Q: The target is a DUF4258 domain-containing protein from Gammaproteobacteria.

Target sequence: MEKTEPSVISEFPLSIQSAKNLIRDLSENHSTRIKFSKHARERLLERDITLTQVFSVLSSRSSRFFEQPWLTPSGDWAMSLEGIAAGDSIRIPLVLKRLESDPSVLIITVIGL

Starting minibinder: NRPDRELAAMLDRLEELLDAEDLEESFAQAFRIHRHIRRFGARLMSERNLARFARLFDQFFELLERDFEEGERSR

Co-folded model of the target and the binder:
Amino acid sequence: MEKTEPSVISEFPLSIQSAKNLIRDLSENHSTRIKFSKHARERLLERDITLTQVFSVLSSRSSRFFEQPWLTPSGDWAMSLEGIAAGDSIRIPLVLKRLESDPSVLIITVIGL
Amino acid sequence: NRPDRELAAMLDRLEELLDAEDLEESFAQAFRIHRHIRRFGARLMSERNLARFARLFDQFFELLERDFEEGERSR
């Protein structure tokens, strides 16, 4: 049974696998927690990348980190995920916020490769 | 020392990008700064430059938050 609220992470430092698991869970089961900046939305239109492609990369086990999770000075985790969706290779710089309590993913931009 | 001087130059670039409100390149520059600190070790960086990175990243996050707020309203 899926929970009505997302799983949280109390692990420190955040491991690669825990980050991938959380992002996949949020994208598959709690999609309202995937937030897109205005910049990211503009880039999707300009680059002909669909939300479906973005969510595919976020949830895919084959996606890999272009930049592994690192703790920012603000206490959130920055990373960059890269994968293939519908024949396009795309890179997704993002921030995981509040992973210990009320997690959300901030999509900063989406880059076509 | 050279790693710290290089960090100072990278922070100058980040500040320029933030002044231009270039979210994508500012975030990319922050990753470059992180990689630089990781490669050489924080012990080789001055306290002043490490504190500067923290302040500039706070500025980045303020810019990012404004961008998210505007995106929310433009539905």
């Amino acid at each position: 049974m899926e929970k009505t609220e997302p799983s949280v992470i109390s692990e420190f430092p955040l491991s690669i696998q825990s980050a991938k698991n959380l992002i996949r869970d949020l994208s598959e089961n709690h999609s309202t927690r995937i937030k897109f900046s205005k910049h990211a939305r503009e880039r999707l239109l300009e680059r002909d990348i669909t939300l479906t492609q973005v969510f595919s990369v976020l949830s895919s086990r084959s996606s890999r980190f272009f930049e592994q999770p690192w703790l920012t000075p603000s206490g959130d985790w920055a990373m960059s995920l890269e994968g293939i969706a519908a024949g396009d290779s795309i890179r997704i710089p993002l921030v995981l916020k509040r992973l210990e309590s009320d997690p959300s993913v901030l999509i900063i931009t989406v880059i076509g490769l | 020392n050279r790693p710290d001087r290089e960090l100072a130059a990278m922070l100058d670039r980040l500040e320029e990008l933030l002044d231009a409100e270039d979210l994508e390149e500012s975030f990319a520059q922050a990753f470059r700064i992180h990689r630089h600190i990781r490669r050489f070790g924080a012990r080789l960086m001055s306290e002043r430059n490490l504190a500067r990175f923290a302040r500039l990243f706070d500025q980045f996050f303020e810019l990012l938050e404004r961008d998210f707020e505007e995106g929310e309203r433009s539905r």

A: All structures and changes in binding here are predictions, not measurements.

Q: What does F31T+F57W do to the binder in the first round?

A: F31 lies against the target's E67, W70, A78 and M79, and F57 against its T72, P73 and S74. The pair is a predicted gain and becomes the running best. T31 touches only E67, while W57 keeps the old ring's partners and adds a hydrogen bond to S74. Tryptophan may suit this loop because it combines a broad ring with a hydrogen bond donor, though either mutation could be responsible.

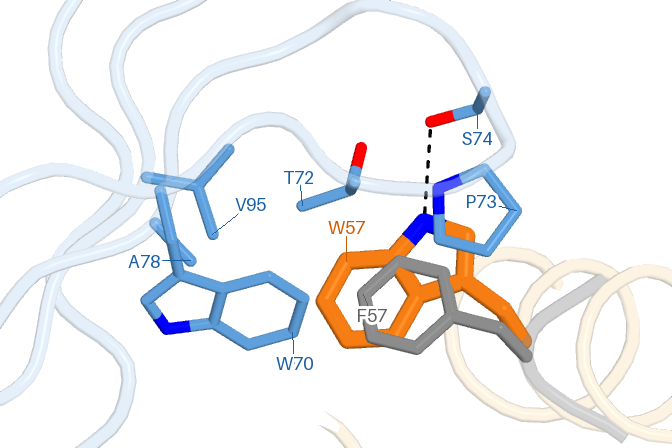
F57W near target T72, P73 and S74, with the old side chain gray, the new one orange and target residues blue. These views use one predicted model apiece and draw its polar contacts as dashes; some don't hold up in repeat predictions, and the text doesn't count them.

Q: How about L23S+T31W?

A: L23 rests on target H39, and T31 on target E67. Computed binding goes down, so neither mutation is kept. S23 still meets H39 and W31 adds target W70, but the salt bridge from binder R35 to target E67 breaks. A bulky ring may crowd that pairing, although the serine could also contribute.

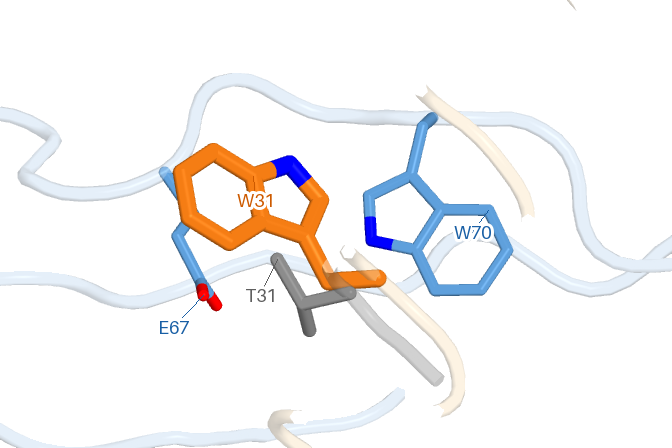
T31W beside target E67 and W70.

Q: What happens with F27I+F61M?

A: F27 contacts target A78, P93 and I108, while F61 covers target V95, K97 and L106. The pair is predicted to stabilize the complex and is carried forward. I27 retains only I108 and M61 only V95, but binder W57 gains target V95 and a hydrogen bond to T72, and binder L64 reaches target L106. Slimmer side chains may let these neighbors settle closer.

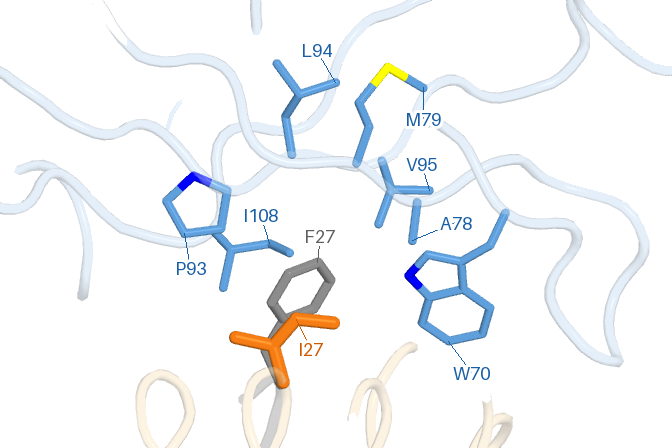
F27I among target residues including A78, P93 and I108.

Q: And M61N+L64F, both in the binder's third helix?

A: M61 sits on target V95, and L64 on target L106 and I108. This is a predicted loss, and the running best stands. N61 hydrogen bonds to target S74, and F64 adds target S37 and I107, but neither N61 nor binder W57 touches V95. Uncovering that nonpolar spot may cost more than the new contacts return.

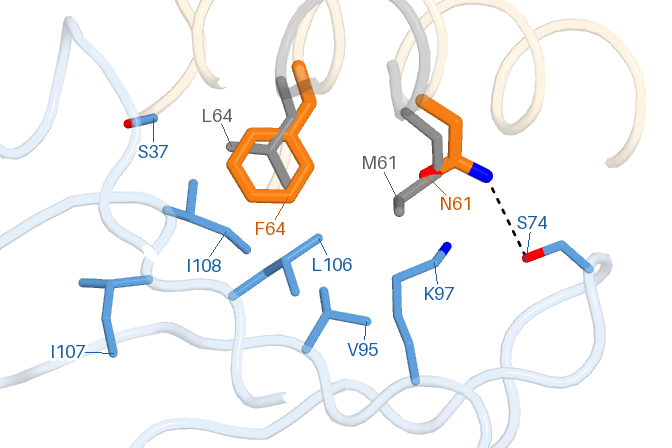
M61N+L64F with target S37, S74, V95, L106 and I108.

Q: What about R75Q, at the binder's tail?

A: R75 has no lasting partner on the target. Computed binding is essentially unchanged, and the mutation is not adopted. Glutamine finds no partner either, which probably explains the indifference.

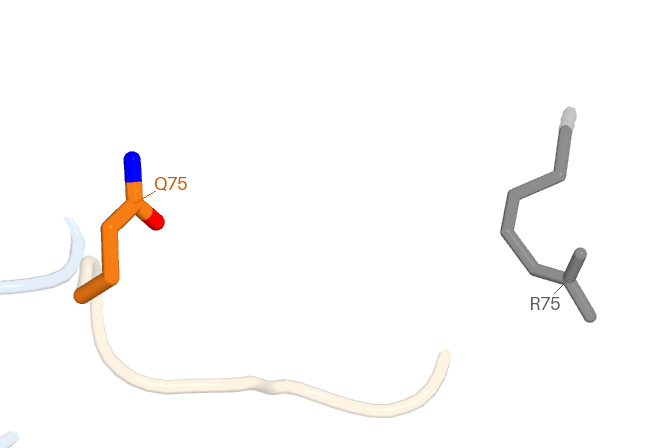
R75Q with the old binder laid onto the new pose, and no target residue near enough to draw.

Q: How does F53L fare?

A: F53 leans on target W70 and P73. Leucine is predicted to be tolerated, but does not displace the running best. It holds P73 and lets go of W70, and binder W57 loses its hydrogen bond to target T72. Neither lost contact seems essential.

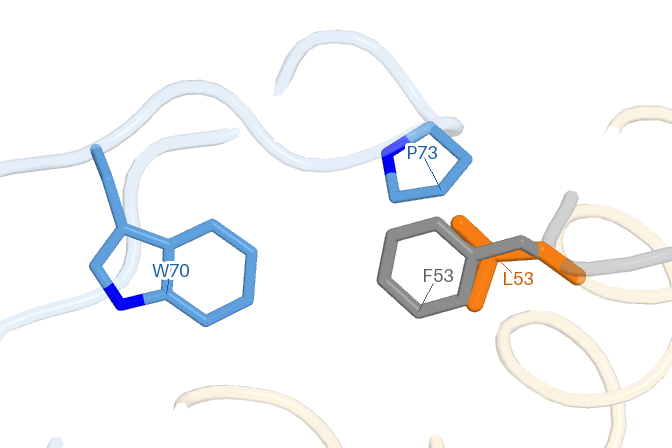
F53L next to target W70 and P73.

Q: What comes of H34M+F60I?

A: H34, in the second helix, touches target W70, and F60, in the third, touches target I108. The variant is expected to be a far weaker binder and is dropped. M34 still reaches W70, whereas I60 has no consistent target contact. That points toward the missing ring at 60, without clearing the methionine.

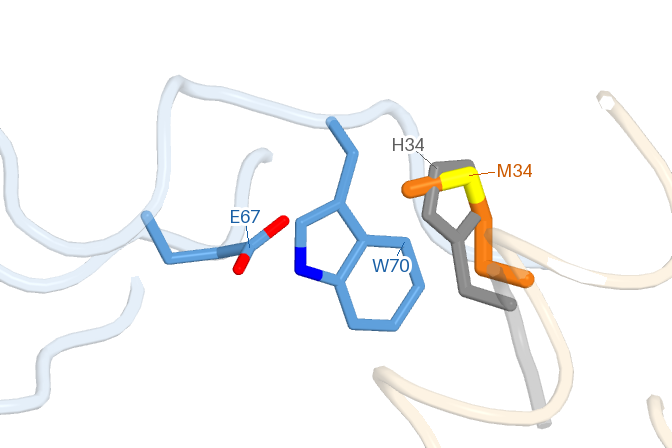
H34M alongside target E67 and W70.

Q: What does E24N+I27M do in the second helix?

A: E24 forms a salt bridge with target R47, hydrogen bonds to T109 and touches I111, while I27 meets target I108. The pair is predicted to destabilize the complex and is set aside. N24 merely rests against T109, and M27 adds target A78. Either the lost polar contacts or the swap of a branched side chain for a flexible one could be the cause.

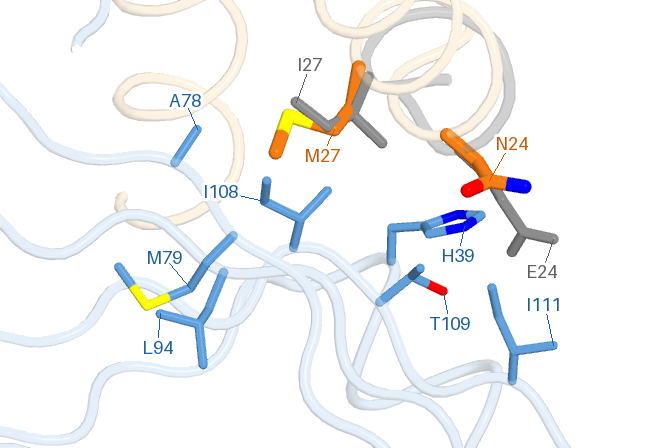
E24N+I27M facing target A78, I108, T109 and I111.

Q: And T31N?

A: T31 contacts only target E67. Computed binding holds about level, so threonine stays. Asparagine keeps E67 and adds a hydrogen bond to target W70, which may do little more than replace a bond to water.

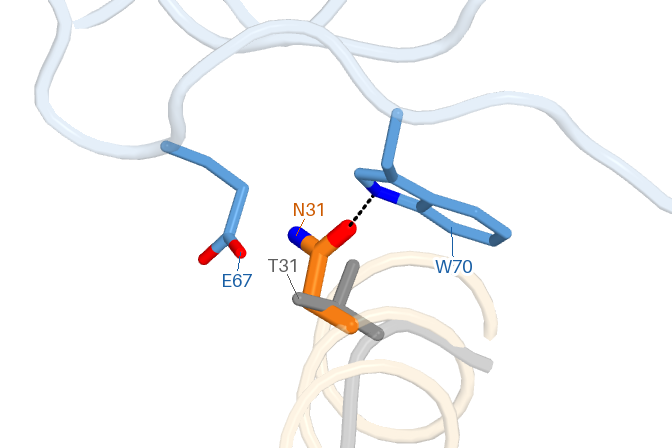
T31N with target E67 and W70.

Q: What is the effect of L64D+D67Q?

A: L64 covers target L106 and I108, and D67 lies against target K38, their backbones joined by a hydrogen bond. The predicted loss is large, and both mutations are discarded. D64 leaves the nonpolar pair for target S37, and Q67 touches K38 without the backbone bond. A carboxylate is costly to bury against nonpolar side chains, making L64D the likelier culprit, though it is not tested alone.

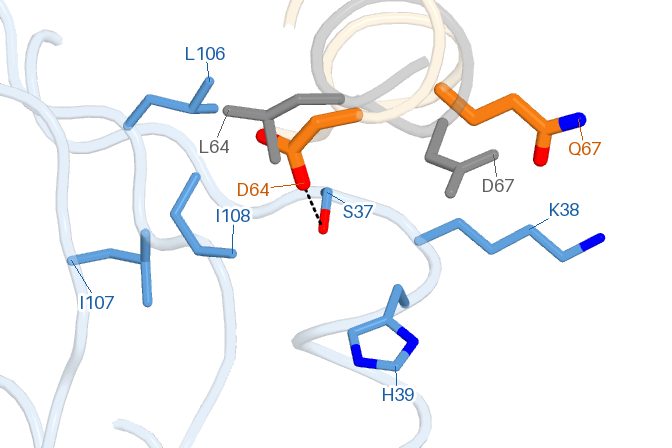
L64D+D67Q near target S37, K38, L106 and I108.

Q: Back at binder position 53, what about F53W?

A: F53 spans target W70 and P73. The mutation is predicted to be neutral and is not kept. Tryptophan meets the same residues. With leucine, phenylalanine and tryptophan faring alike, this position seems to accept hydrophobic side chains of quite different sizes.

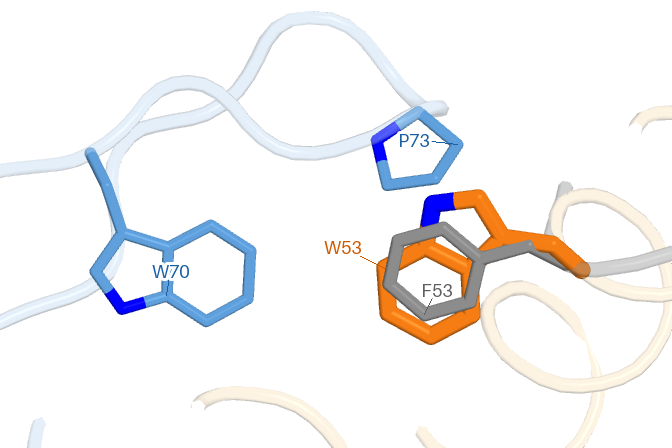
F53W beside target W70 and P73.

Q: How does the round with F60A+E65A turn out?

A: F60 touches target I108, and E65 makes a salt bridge with target K97. Computed binding goes down sharply, leaving the running best in place. Neither alanine holds on to the target, and the binder shifts, with its L23 leaving target H39 and its W57 leaving target V95. Removing the ring at 60 again accompanies a large loss, so it may help seat the binder, but the salt bridge could matter too.

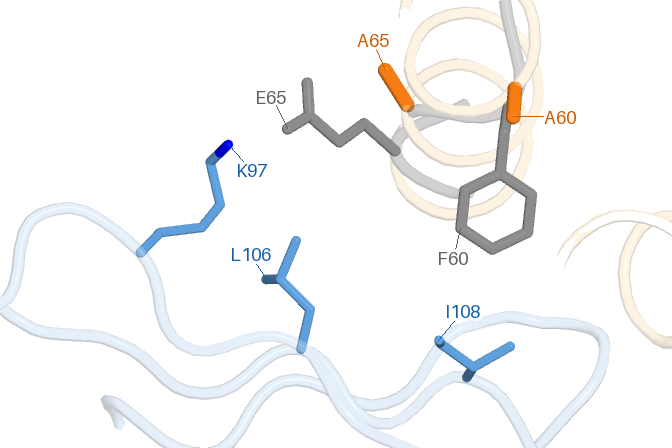
F60A+E65A with target K97, L106 and I108.

Q: What about W57F+M61W?

A: W57 lies along target T72, P73, S74 and V95, hydrogen bonding to T72 and S74, and M61 shares V95. The pair is predicted to be highly damaging and goes no further. F57 loses V95 and cannot make those hydrogen bonds. W61 spreads over target D76, V95, K97 and L106, while binder L64 loses L106. This fits a preference for tryptophan at 57, crowding by a ring at 61, or both.

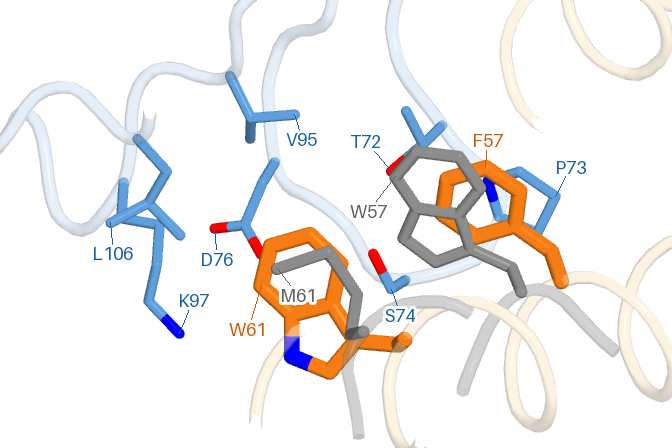
W57F+M61W among target T72, S74, V95, K97 and L106.

Q: And E24A by itself?

A: E24 pairs with target R47 and contacts T109 and I111. Little change is predicted, and the running best keeps glutamate. Alanine only grazes T109, so the salt bridge and hydrogen bond appear dispensable. The earlier loss with E24N+I27M may therefore come from the methionine, or from something particular to asparagine, such as its poor fit in helices.

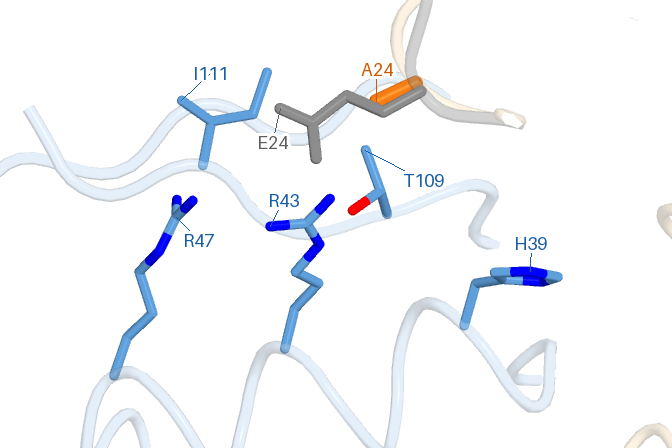
E24A near target R47, T109 and I111.

Q: What does F68I do?

A: F68, late in the third helix, sits against target K35, F36 and S37. Isoleucine is predicted to be advantageous and joins the running best. It keeps those partners and adds target L106, while binder D67 gains contact with S37 and hydrogen bonds to the backbone of target K38 and H39. The smaller side chain probably lets this end of the helix sit closer.

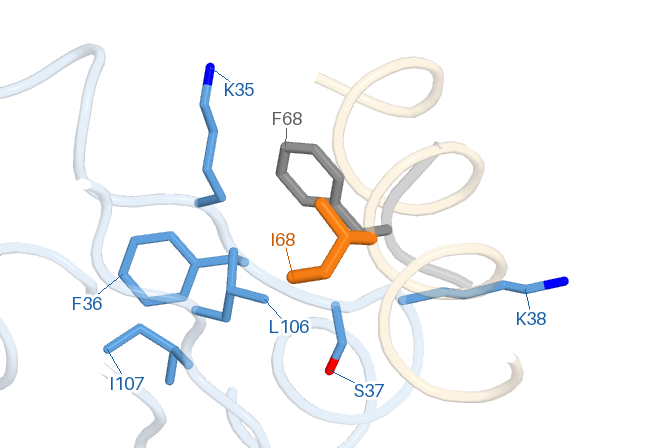
F68I against target K35, F36, S37 and L106.

Q: How does R75Q behave on this background?

A: R75 now touches target R41, bringing like charges together. Again the mutation is predicted to make no real difference, and arginine remains. Q75 only brushes R41, and binder E72 moves its salt bridge from target R41 to K35. Any relief from repulsion may be offset by lost contact.

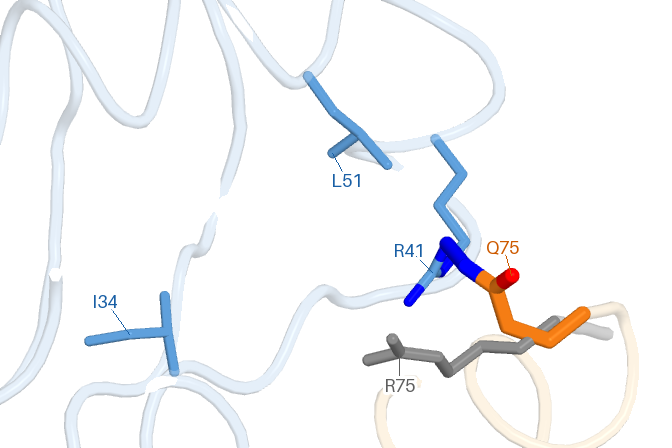
R75Q with target I34, R41 and L51.

Q: What happens with D58F+M61Q?

A: D58 skims target S74, and M61 rests on target V95. Computed binding hardly moves, so the pair is not carried forward. F58 settles against S74, and Q61 trades V95 for a hydrogen bond to that same serine. The new contacts may compensate, or methionine may simply be unnecessary here.

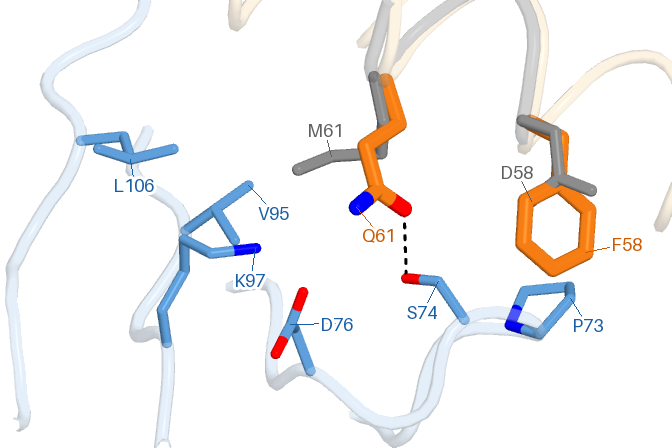
D58F+M61Q near target P73, S74 and V95.

Q: And F60Y?

A: F60 contacts target I108. Tyrosine is predicted to be tolerated without benefit, and phenylalanine stays. Y60 makes only glancing contact with I108, and binder E24 loses its salt bridge to target R47. Contact with I108 thus does not fully explain the large losses in the isoleucine and alanine variants. The ring may also support the binder's own fold.

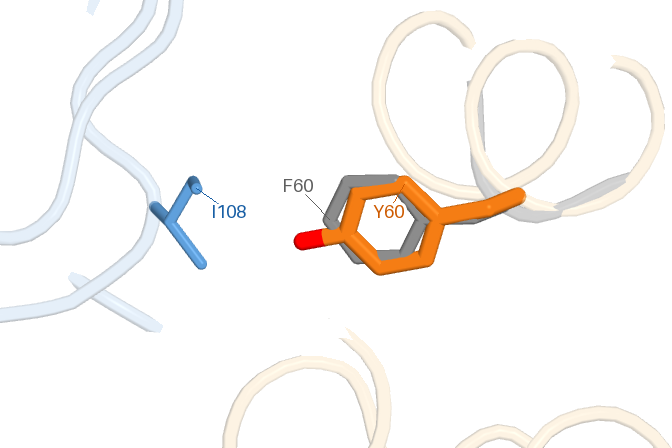
F60Y beside target I108.

Q: Which design comes out on top overall?

A: The one carrying F27I+F31T+F57W+F61M+F68I, which is expected to be a far stronger binder than the start and has a confidently predicted interface.

Its sequence: NRPDRELAAMLDRLEELLDAEDLEESIAQATRIHRHIRRFGARLMSERNLARFARLWDQFMELLERDIEEGERSR

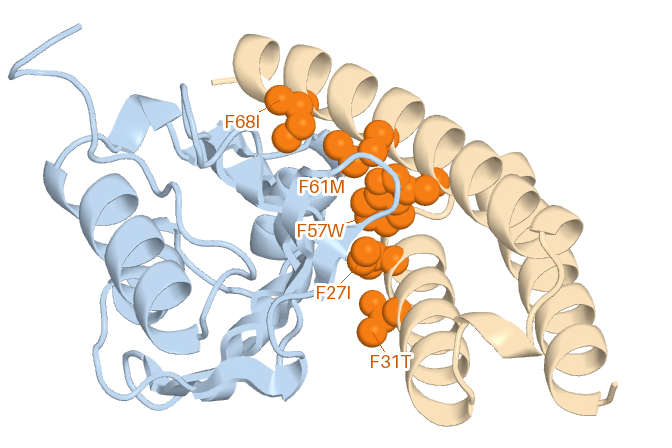
The whole final complex, with the target pale blue, the binder pale orange and side chains that differ from the start as orange spheres.

Q: What does this target want from a binder?

A: The predictions favor a closely fitting hydrophobic face on the binder's third helix. That means tryptophan at 57 for target T72, S74 and V95, an aromatic ring at 60 near target I108, leucine at 64 over target L106 and I108, and isoleucine at 68 against target K35 to S37, with binder D67 bonding to the adjoining target backbone. Only F68I is isolated as a gain, and the other preferences rest largely on paired mutations.

Moderate size seems to suit the surrounding binder positions: isoleucine at 27, threonine or asparagine at 31, and methionine at 61, or glutamine there alongside D58F. Positions 53 and 75 are permissive, and 24 accepts alanine. The predictions argue against losing the ring at 60, putting aspartate or phenylalanine at 64, and placing tryptophan at 31 or 61. Extra contacts from a bigger side chain appear to be worth little when its neighbors lose theirs.